A lone tryptophan sits at the start of a helix, flanked by an arginine and a serine, in the site this nanobody is designed to cover. The target is a DUF1499 domain-containing protein from Photobacterium, and the site extends onto a second helix and nearby strands. All structures and effects described here come from computation, not from experiment.

Target sequence: MKIIGFITAIGGLISGCADPQATPWQRQIDMPCDNKSHCVSTLEQREKFKLAPFTLTAKGIQRWSDIIAVAQTLPGAKLIEHDDTYFHIEVTSAVFGFVDDFEVKQHAQQLHVRSISRSGYSDFGVNRKRAHQFRTQLVEQQLIHDTSTTSD

Starting nanobody: QVQLVESGGGLVQAGGSLRLSCAASGFTVSESVLRWYRQAPGKEREWVAAILRGEDMKYYADSVKGRFTISRDNAKNTVYLQMNSLKPEDTAVYYCNVLRLPGGKGLHEYWGQGTQVTVSA

Folding the sequences together gives this model.
Amino acid sequence: MKIIGFITAIGGLISGCADPQATPWQRQIDMPCDNKSHCVSTLEQREKFKLAPFTLTAKGIQRWSDIIAVAQTLPGAKLIEHDDTYFHIEVTSAVFGFVDDFEVKQHAQQLHVRSISRSGYSDFGVNRKRAHQFRTQLVEQQLIHDTSTTSD
Amino acid sequence: QVQLVESGGGLVQAGGSLRLSCAASGFTVSESVLRWYRQAPGKEREWVAAILRGEDMKYYADSVKGRFTISRDNAKNTVYLQMNSLKPEDTAVYYCNVLRLPGGKGLHEYWGQGTQVTVSA
């Protein structure tokens, strides 16, 4: 079975992405962060968790598939699910295999972005750094406006 | 009737080169995001390279950067993966993938059947 490695491993090894008994992923893109220092979101109002807006250019509005492809290039990224307005990437660290969830939704002229660790009280800034890497790549491709040129 | 047909796989010695082809039908490659993936025995499928719509903007996984080149021939409606300086670790089934957004709406993803690449020490 192409699915493949499914046959040879179906009895033993489902792809490392999913626990066969796990609850299916429920989208959290519209939810605020929890209170732990391991989450950032464009929908958060609290400065500790807040991400600046991702505002689409005219090009970006027409190129959702390019935006998905750019996100897939993030280090450790594995694209789990995507549709016309949403995608979910699991990001596994090179050390210890910790998993972060990176979610993006296109709504009007905005991308809503949420990046959160599944475990731990602190991510040492990793989720914010990932969101910044994504922003930088989208700006380079002229898919979003560059609103960060005046700060930092 | 979107189809992707890979070819050009085979057995090659380490340090050698191969060029994979992905012949596309049912859509125009210049208007789509084309990607290469690979799956080594016992591993999950992993992304290798991408080429964006209309422009020749190209992205590569770190493990292949500087050795592999993705390209597109719009006249032949074909995408290529030029693989140089091959290593045994590059041994995998290589898949062509397309992500289409015709008219800016209606995202569709299609996969080819894959082509085997085997790199001997």

Nanobody residues are numbered sequentially, not by an antibody scheme. Every substitution is in the nanobody, and each design is built on and compared with the incumbent, the best design so far.

What does V33->S do in CDR1, where the valine rests against target S65 and D66?

Prediction: The design ranks lower, and no reliable pose emerges. Serine is smaller and more polar, so in these surroundings it may give up packing without gaining enough in return.

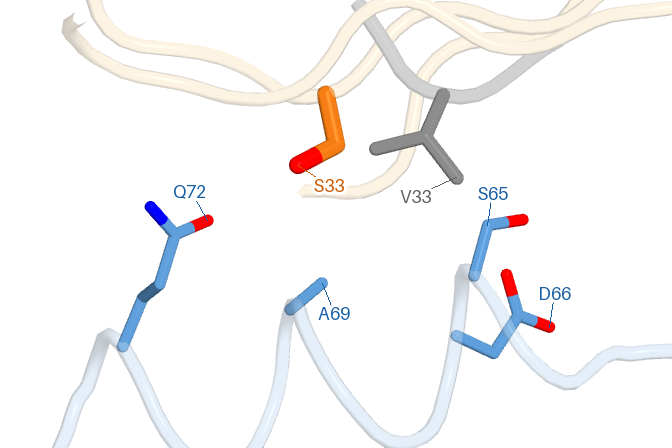
V33->S beside target S65, D66 and A69, with the old side chain in gray, the new one in orange and target residues in blue. Here and below, any dashes link polar atoms that lie close in one sampled model; the description keeps to bonds found in a majority of the models.

Y59 in CDR2 leans on target T73 and hydrogen-bonds to Q141. What happens when Y59->F removes its hydroxyl?

Prediction: The substitution is neutral, and the incumbent stays. Phenylalanine keeps the T73 contact, which suggests that the lost hydrogen bond adds little here.

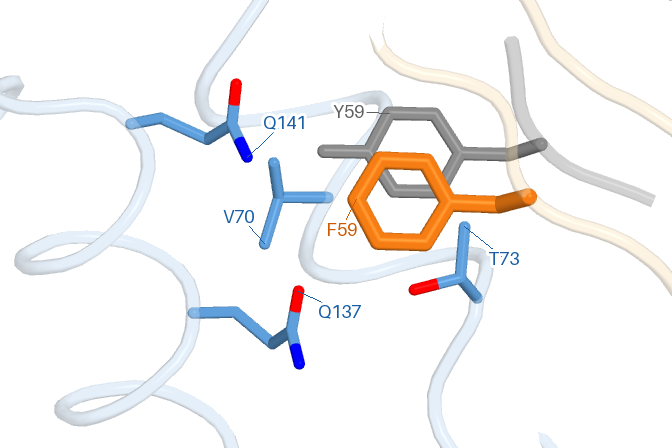
Y59->F near target T73, Q137 and Q141.

How does E55->G + M57->Y + G104->T fare? E55 forms a salt bridge with target K59, M57 lies against target Q141, and G104 grazes target Q62.

Prediction: It is inferior by the score, with no dependable pose. Losing the salt bridge is a plausible cost, but the substitutions cannot be judged separately.

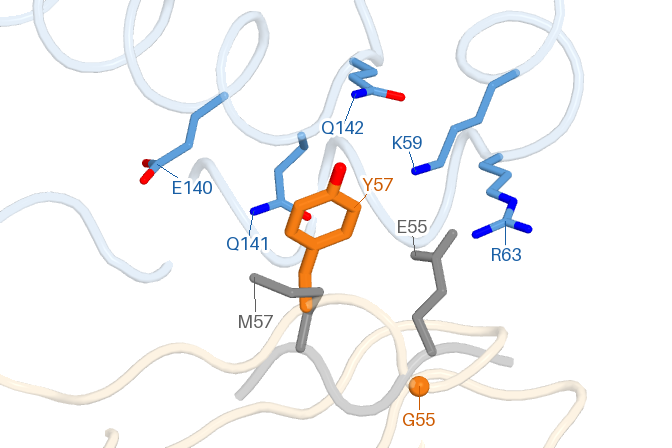
M57->Y and E55->G with target K59, E140 and Q141.

In CDR3, L101 contacts target W64, G106 brushes target D84, and E109 packs against and hydrogen-bonds to target H82. What if all become aromatic, as L101->W + G106->Y + E109->Y?

Prediction: The combination is deleterious, and the nanobody's placement becomes uncertain. The added rings may crowd the loop or change its shape.

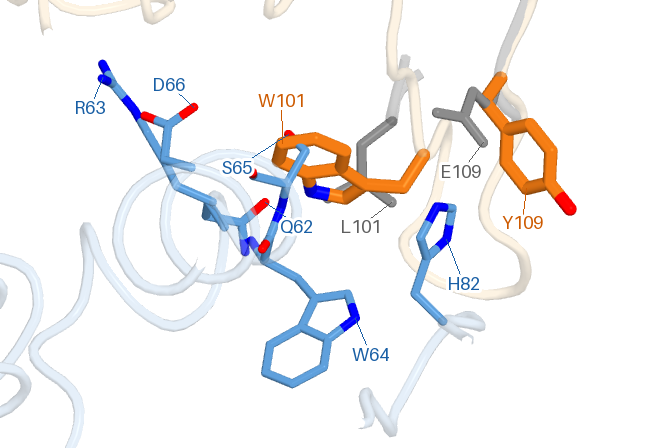
L101->W and E109->Y, laid onto the earlier pose, near target W64 and H82.

What about R35->T + Y59->F + E109->L? The old side chains hydrogen-bond to target Q72, Q141 and H82, respectively.

Prediction: This design ranks lower and cannot be placed with confidence. Since Y59->F alone is neutral, suspicion falls on the other substitutions, or on removing these polar contacts together.

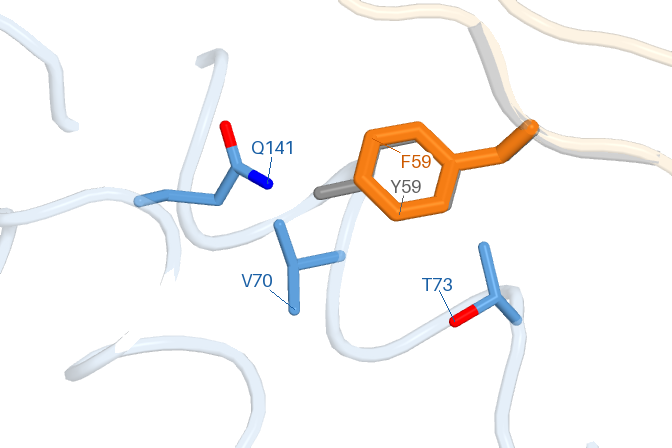
Y59->F, laid onto the earlier pose, beside target V70, T73 and Q141.

Where does E55->R + Y59->H + L99->P land? E55 pairs with target K59, Y59 meets target T73 and Q141, and L99 in CDR3 covers target S65 and I68.

Prediction: It ranks below the starting design, which remains the incumbent. No trustworthy pose shows why, although arginine could repel target K59 and proline could distort CDR3.

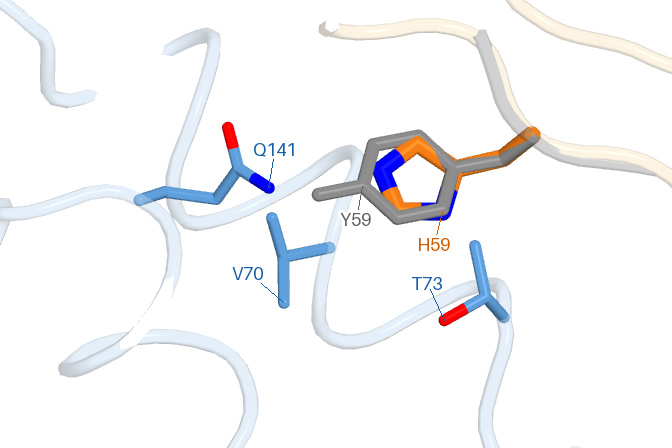
Y59->H, overlaid on the earlier pose, with target V70, T73 and Q141.

G106 in CDR3 only just reaches target D84. What comes of G106->R?

Prediction: The design ranks higher and becomes the incumbent. The arginine still only skims D84, while nanobody L101 gains contact with target R63. The contacts do not clearly explain the gain, but replacing a flexible glycine may steady the loop.

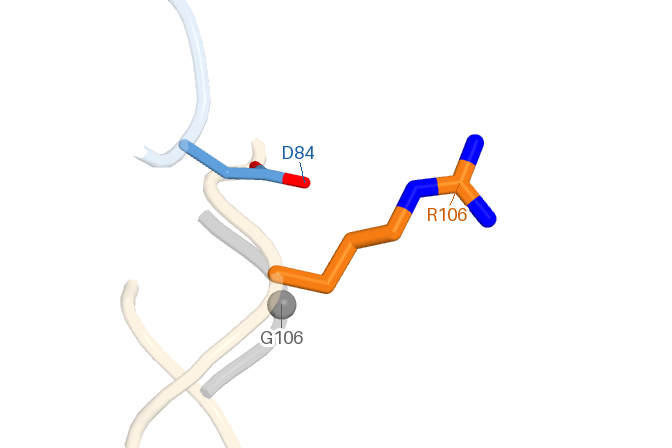
G106->R next to target D84.

What is the effect of V33->S + L52->F + G54->D + G104->P? V33 touches target S65 and D66, and L52 in CDR2 also rests on D66. G54 has no steady partner, and G104 grazes target Q62.

Prediction: The set is beneficial, and all of it is carried forward. S33 hydrogen-bonds to target D66, and F52 spreads over target D66, A69, V70, T73 and Q141. Nanobody Y59 leaves T73 to pack on target Q137 and hydrogen-bond to E140, while D54 and P104 make no steady contact. V33->S is deleterious alone, so context seems to matter: the larger ring at 52 may supply the packing that lets serine serve as a polar partner.

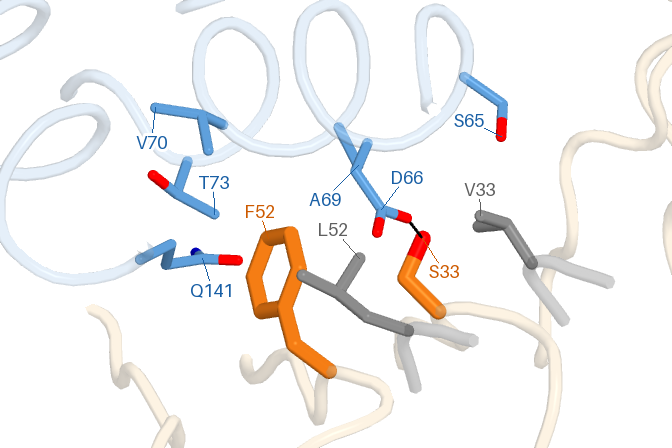
L52->F and V33->S against target D66, A69, V70, T73 and Q141.

With S33 now hydrogen-bonded to target D66, how is S33->D received?

Prediction: It ranks far lower and yields no reliable pose. The likely reason is that a hydroxyl able to donate to D66 gives way to a carboxylate that repels it.

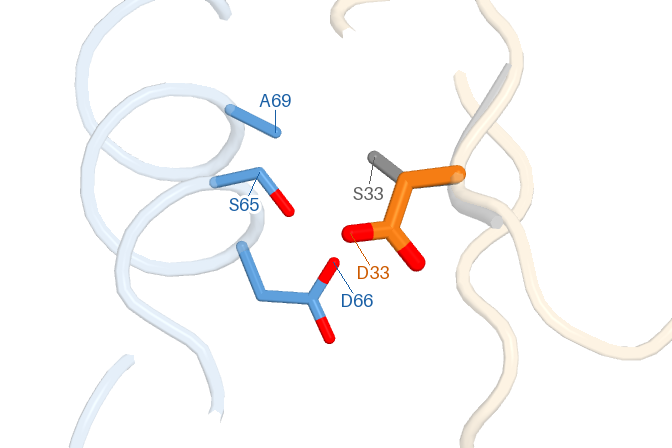
S33->D, laid onto the earlier pose, near target S65, D66 and A69.

In the incumbent, E55 and L101 no longer hold steady contacts, and M57 lies on target E140 and Q141. What does E55->D + M57->F + L101->G bring?

Prediction: Superior by the score, this becomes the incumbent. F57 covers the same residues as methionine, and D55 and G101 have no steady partners. Elsewhere, nanobody L99 gains target H82, and nanobody K105 packs on target D84 and hydrogen-bonds to its backbone. Glycine may let CDR3 settle differently, or the rigid ring at 57 may fit better, but neither effect is isolated.

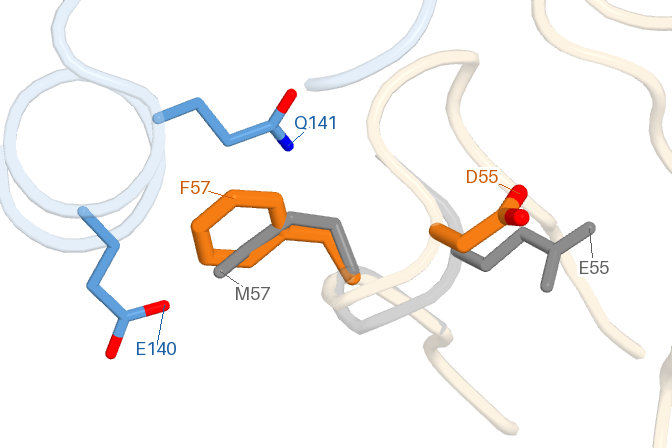
M57->F and E55->D with target E140 and Q141.

How does R53->V + Y59->N + N97->D compare? R53 in CDR2 forms a salt bridge with target D66, hydrogen-bonds to S65 and lies against the like-charged R63. Y59 engages target Q137 and E140, and N97 brushes target Q72.

Prediction: The design ranks lower. V53 keeps only the R63 contact, N59 skims target T73 and Q137, D97 stays marginal, and nanobody F52 loses D66. Any relief from charge repulsion seems outweighed by the lost polar contacts and packing.

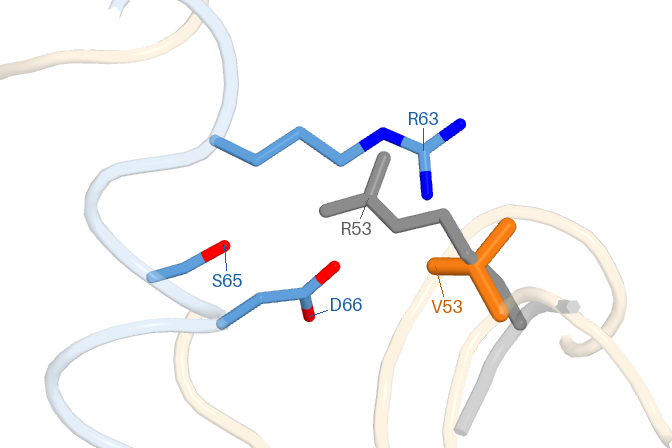
R53->V beside target R63, S65 and D66.

L107 in CDR3 nestles against target W64 and S65, and its backbone hydrogen-bonds to target H82. What follows from L107->K?

Prediction: The substitution is strongly deleterious. Lysine holds no steady contact, nanobody L99 loses H82, and nanobody K105 loses its hydrogen bonds to target D84 and Q106. Leucine probably acts as a hydrophobic anchor that positions the surrounding loop.

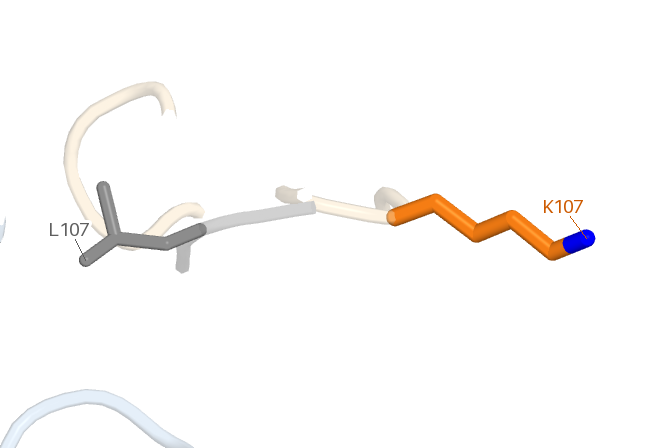
L107->K, with the old binder laid onto the new pose and no target residue close enough to draw.

What happens with F52->M + F57->Y + R106->Y + L107->V? F52 covers target D66, A69, V70 and Q141, and F57 covers E140 and Q141. The backbone of R106 now bonds to target D84, and L107 holds target W64, S65 and H82.

Prediction: It is far inferior by the score. M52 retains just A69 and Q141, while Y57 touches Q141 and bonds to the E140 backbone. Y106 scarcely reaches D84, and V107 keeps its backbone bond but loses its packing. Nanobody L99 and K105 also shed contacts. Reduced packing at 52 and 107 is a reasonable explanation, though the blame cannot be divided.

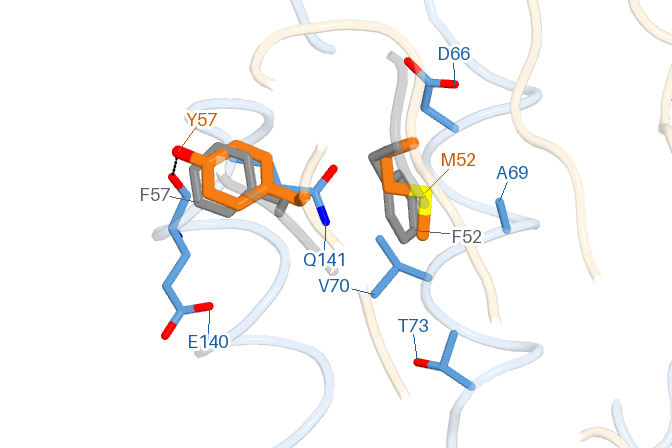
F52->M and F57->Y near target A69, V70, E140 and Q141.

Where does S33->Y + F52->T + R53->L + E109->L stand? S33, F52 and R53 all meet target D66, through a hydrogen bond, packing and a salt bridge, respectively. F52 also covers target A69, V70 and Q141, R53 also contacts target R63 and S65, and E109 now rests on target L79.

Prediction: The combination is strongly deleterious, and the nanobody finds no dependable placement. Tyrosine may be too bulky at 33, while threonine lacks the ring's reach and leucine cannot form the salt bridge. Disruption around target D66 is therefore a plausible cause, though no substitution can be singled out.

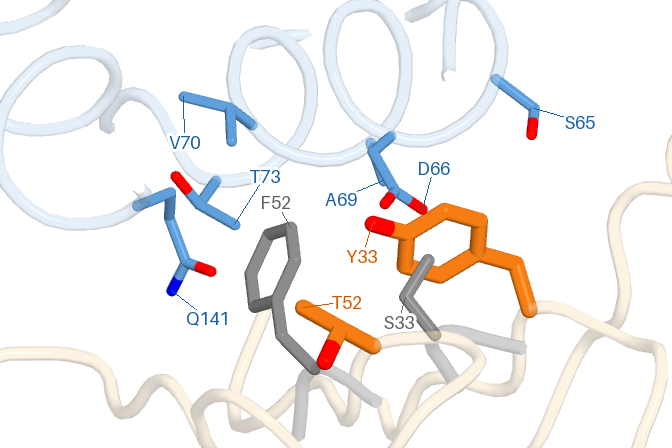
S33->Y and F52->T near target S65, D66, A69 and V70.

What does F52->I do alone, exchanging the ring on target D66, A69, V70 and Q141 for a branched side chain?

Prediction: The design ranks far lower. Isoleucine keeps D66 and Q141 but misses A69 and V70. Nanobody Y59 trades its E140 bond for contact with target T73, and L107 loses its backbone bond to target H82. Hydrophobicity alone appears insufficient without the ring's reach and shape.

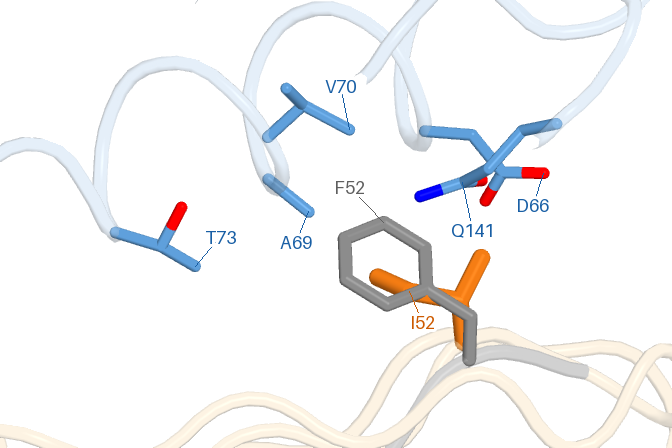
F52->I against target D66, A69, V70 and Q141.

R106 hydrogen-bonds to target D84 through its backbone. How does R106->Y fare by itself?

Prediction: It ranks about level, so the incumbent keeps arginine. Tyrosine preserves the backbone bond, although nanobody K105 loses its bond to target Q106. A positive charge at nanobody position 106 therefore seems unnecessary.

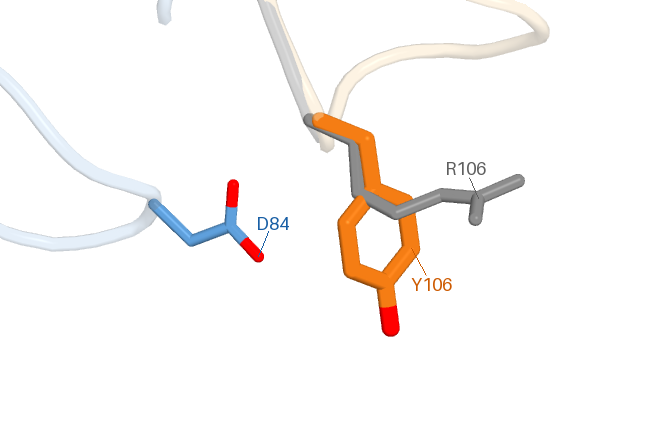
R106->Y next to target D84.

The best design overall carries V33->S + L52->F + G54->D + E55->D + M57->F + L101->G + G104->P + G106->R. It ranks far higher than the start, and its interface is predicted with confidence.

Final nanobody: QVQLVESGGGLVQAGGSLRLSCAASGFTVSESSLRWYRQAPGKEREWVAAIFRDDDFKYYADSVKGRFTISRDNAKNTVYLQMNSLKPEDTAVYYCNVLRGPGPKRLHEYWGQGTQVTVSA

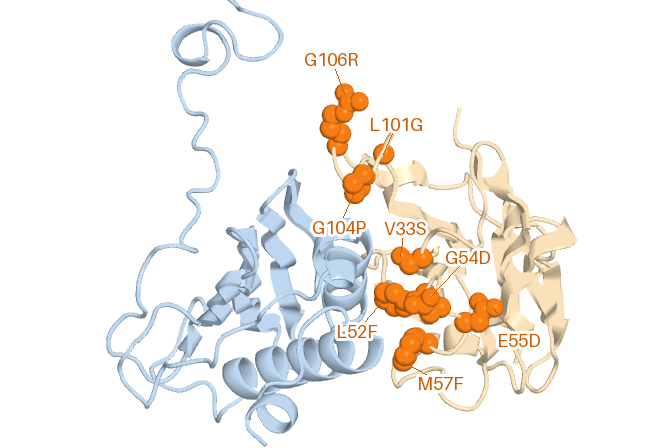
The final complex, with the target in pale blue, the nanobody in pale orange and side chains that differ from the start as orange spheres.

Against this target, the predictions favor a nanobody with well-fitted hydrophobic anchors. Single substitutions support phenylalanine at 52, reaching target A69 and V70, and leucine at 107, against target W64 and S65. Nanobody F57 and Y59 extend the modelled interface over target Q137, E140 and Q141, while L99 covers target S65, I68 and H82.

Around target D66, the favored arrangement is a small hydrogen-bond donor at 33, seen to work only in designs that also carry F52, and arginine at 53. The final model also pairs nanobody D54 with target K59 and R63, R35 and Y37 with target Q72, E44 with target K78, and K105 with target D84 and Q106, though none of these is tested alone. Position 106 binds through its backbone in the model and accepts either arginine or tyrosine.

The predictions argue most clearly against an acid at 33, lysine at 107, and a smaller aliphatic side chain in place of the ring at 52.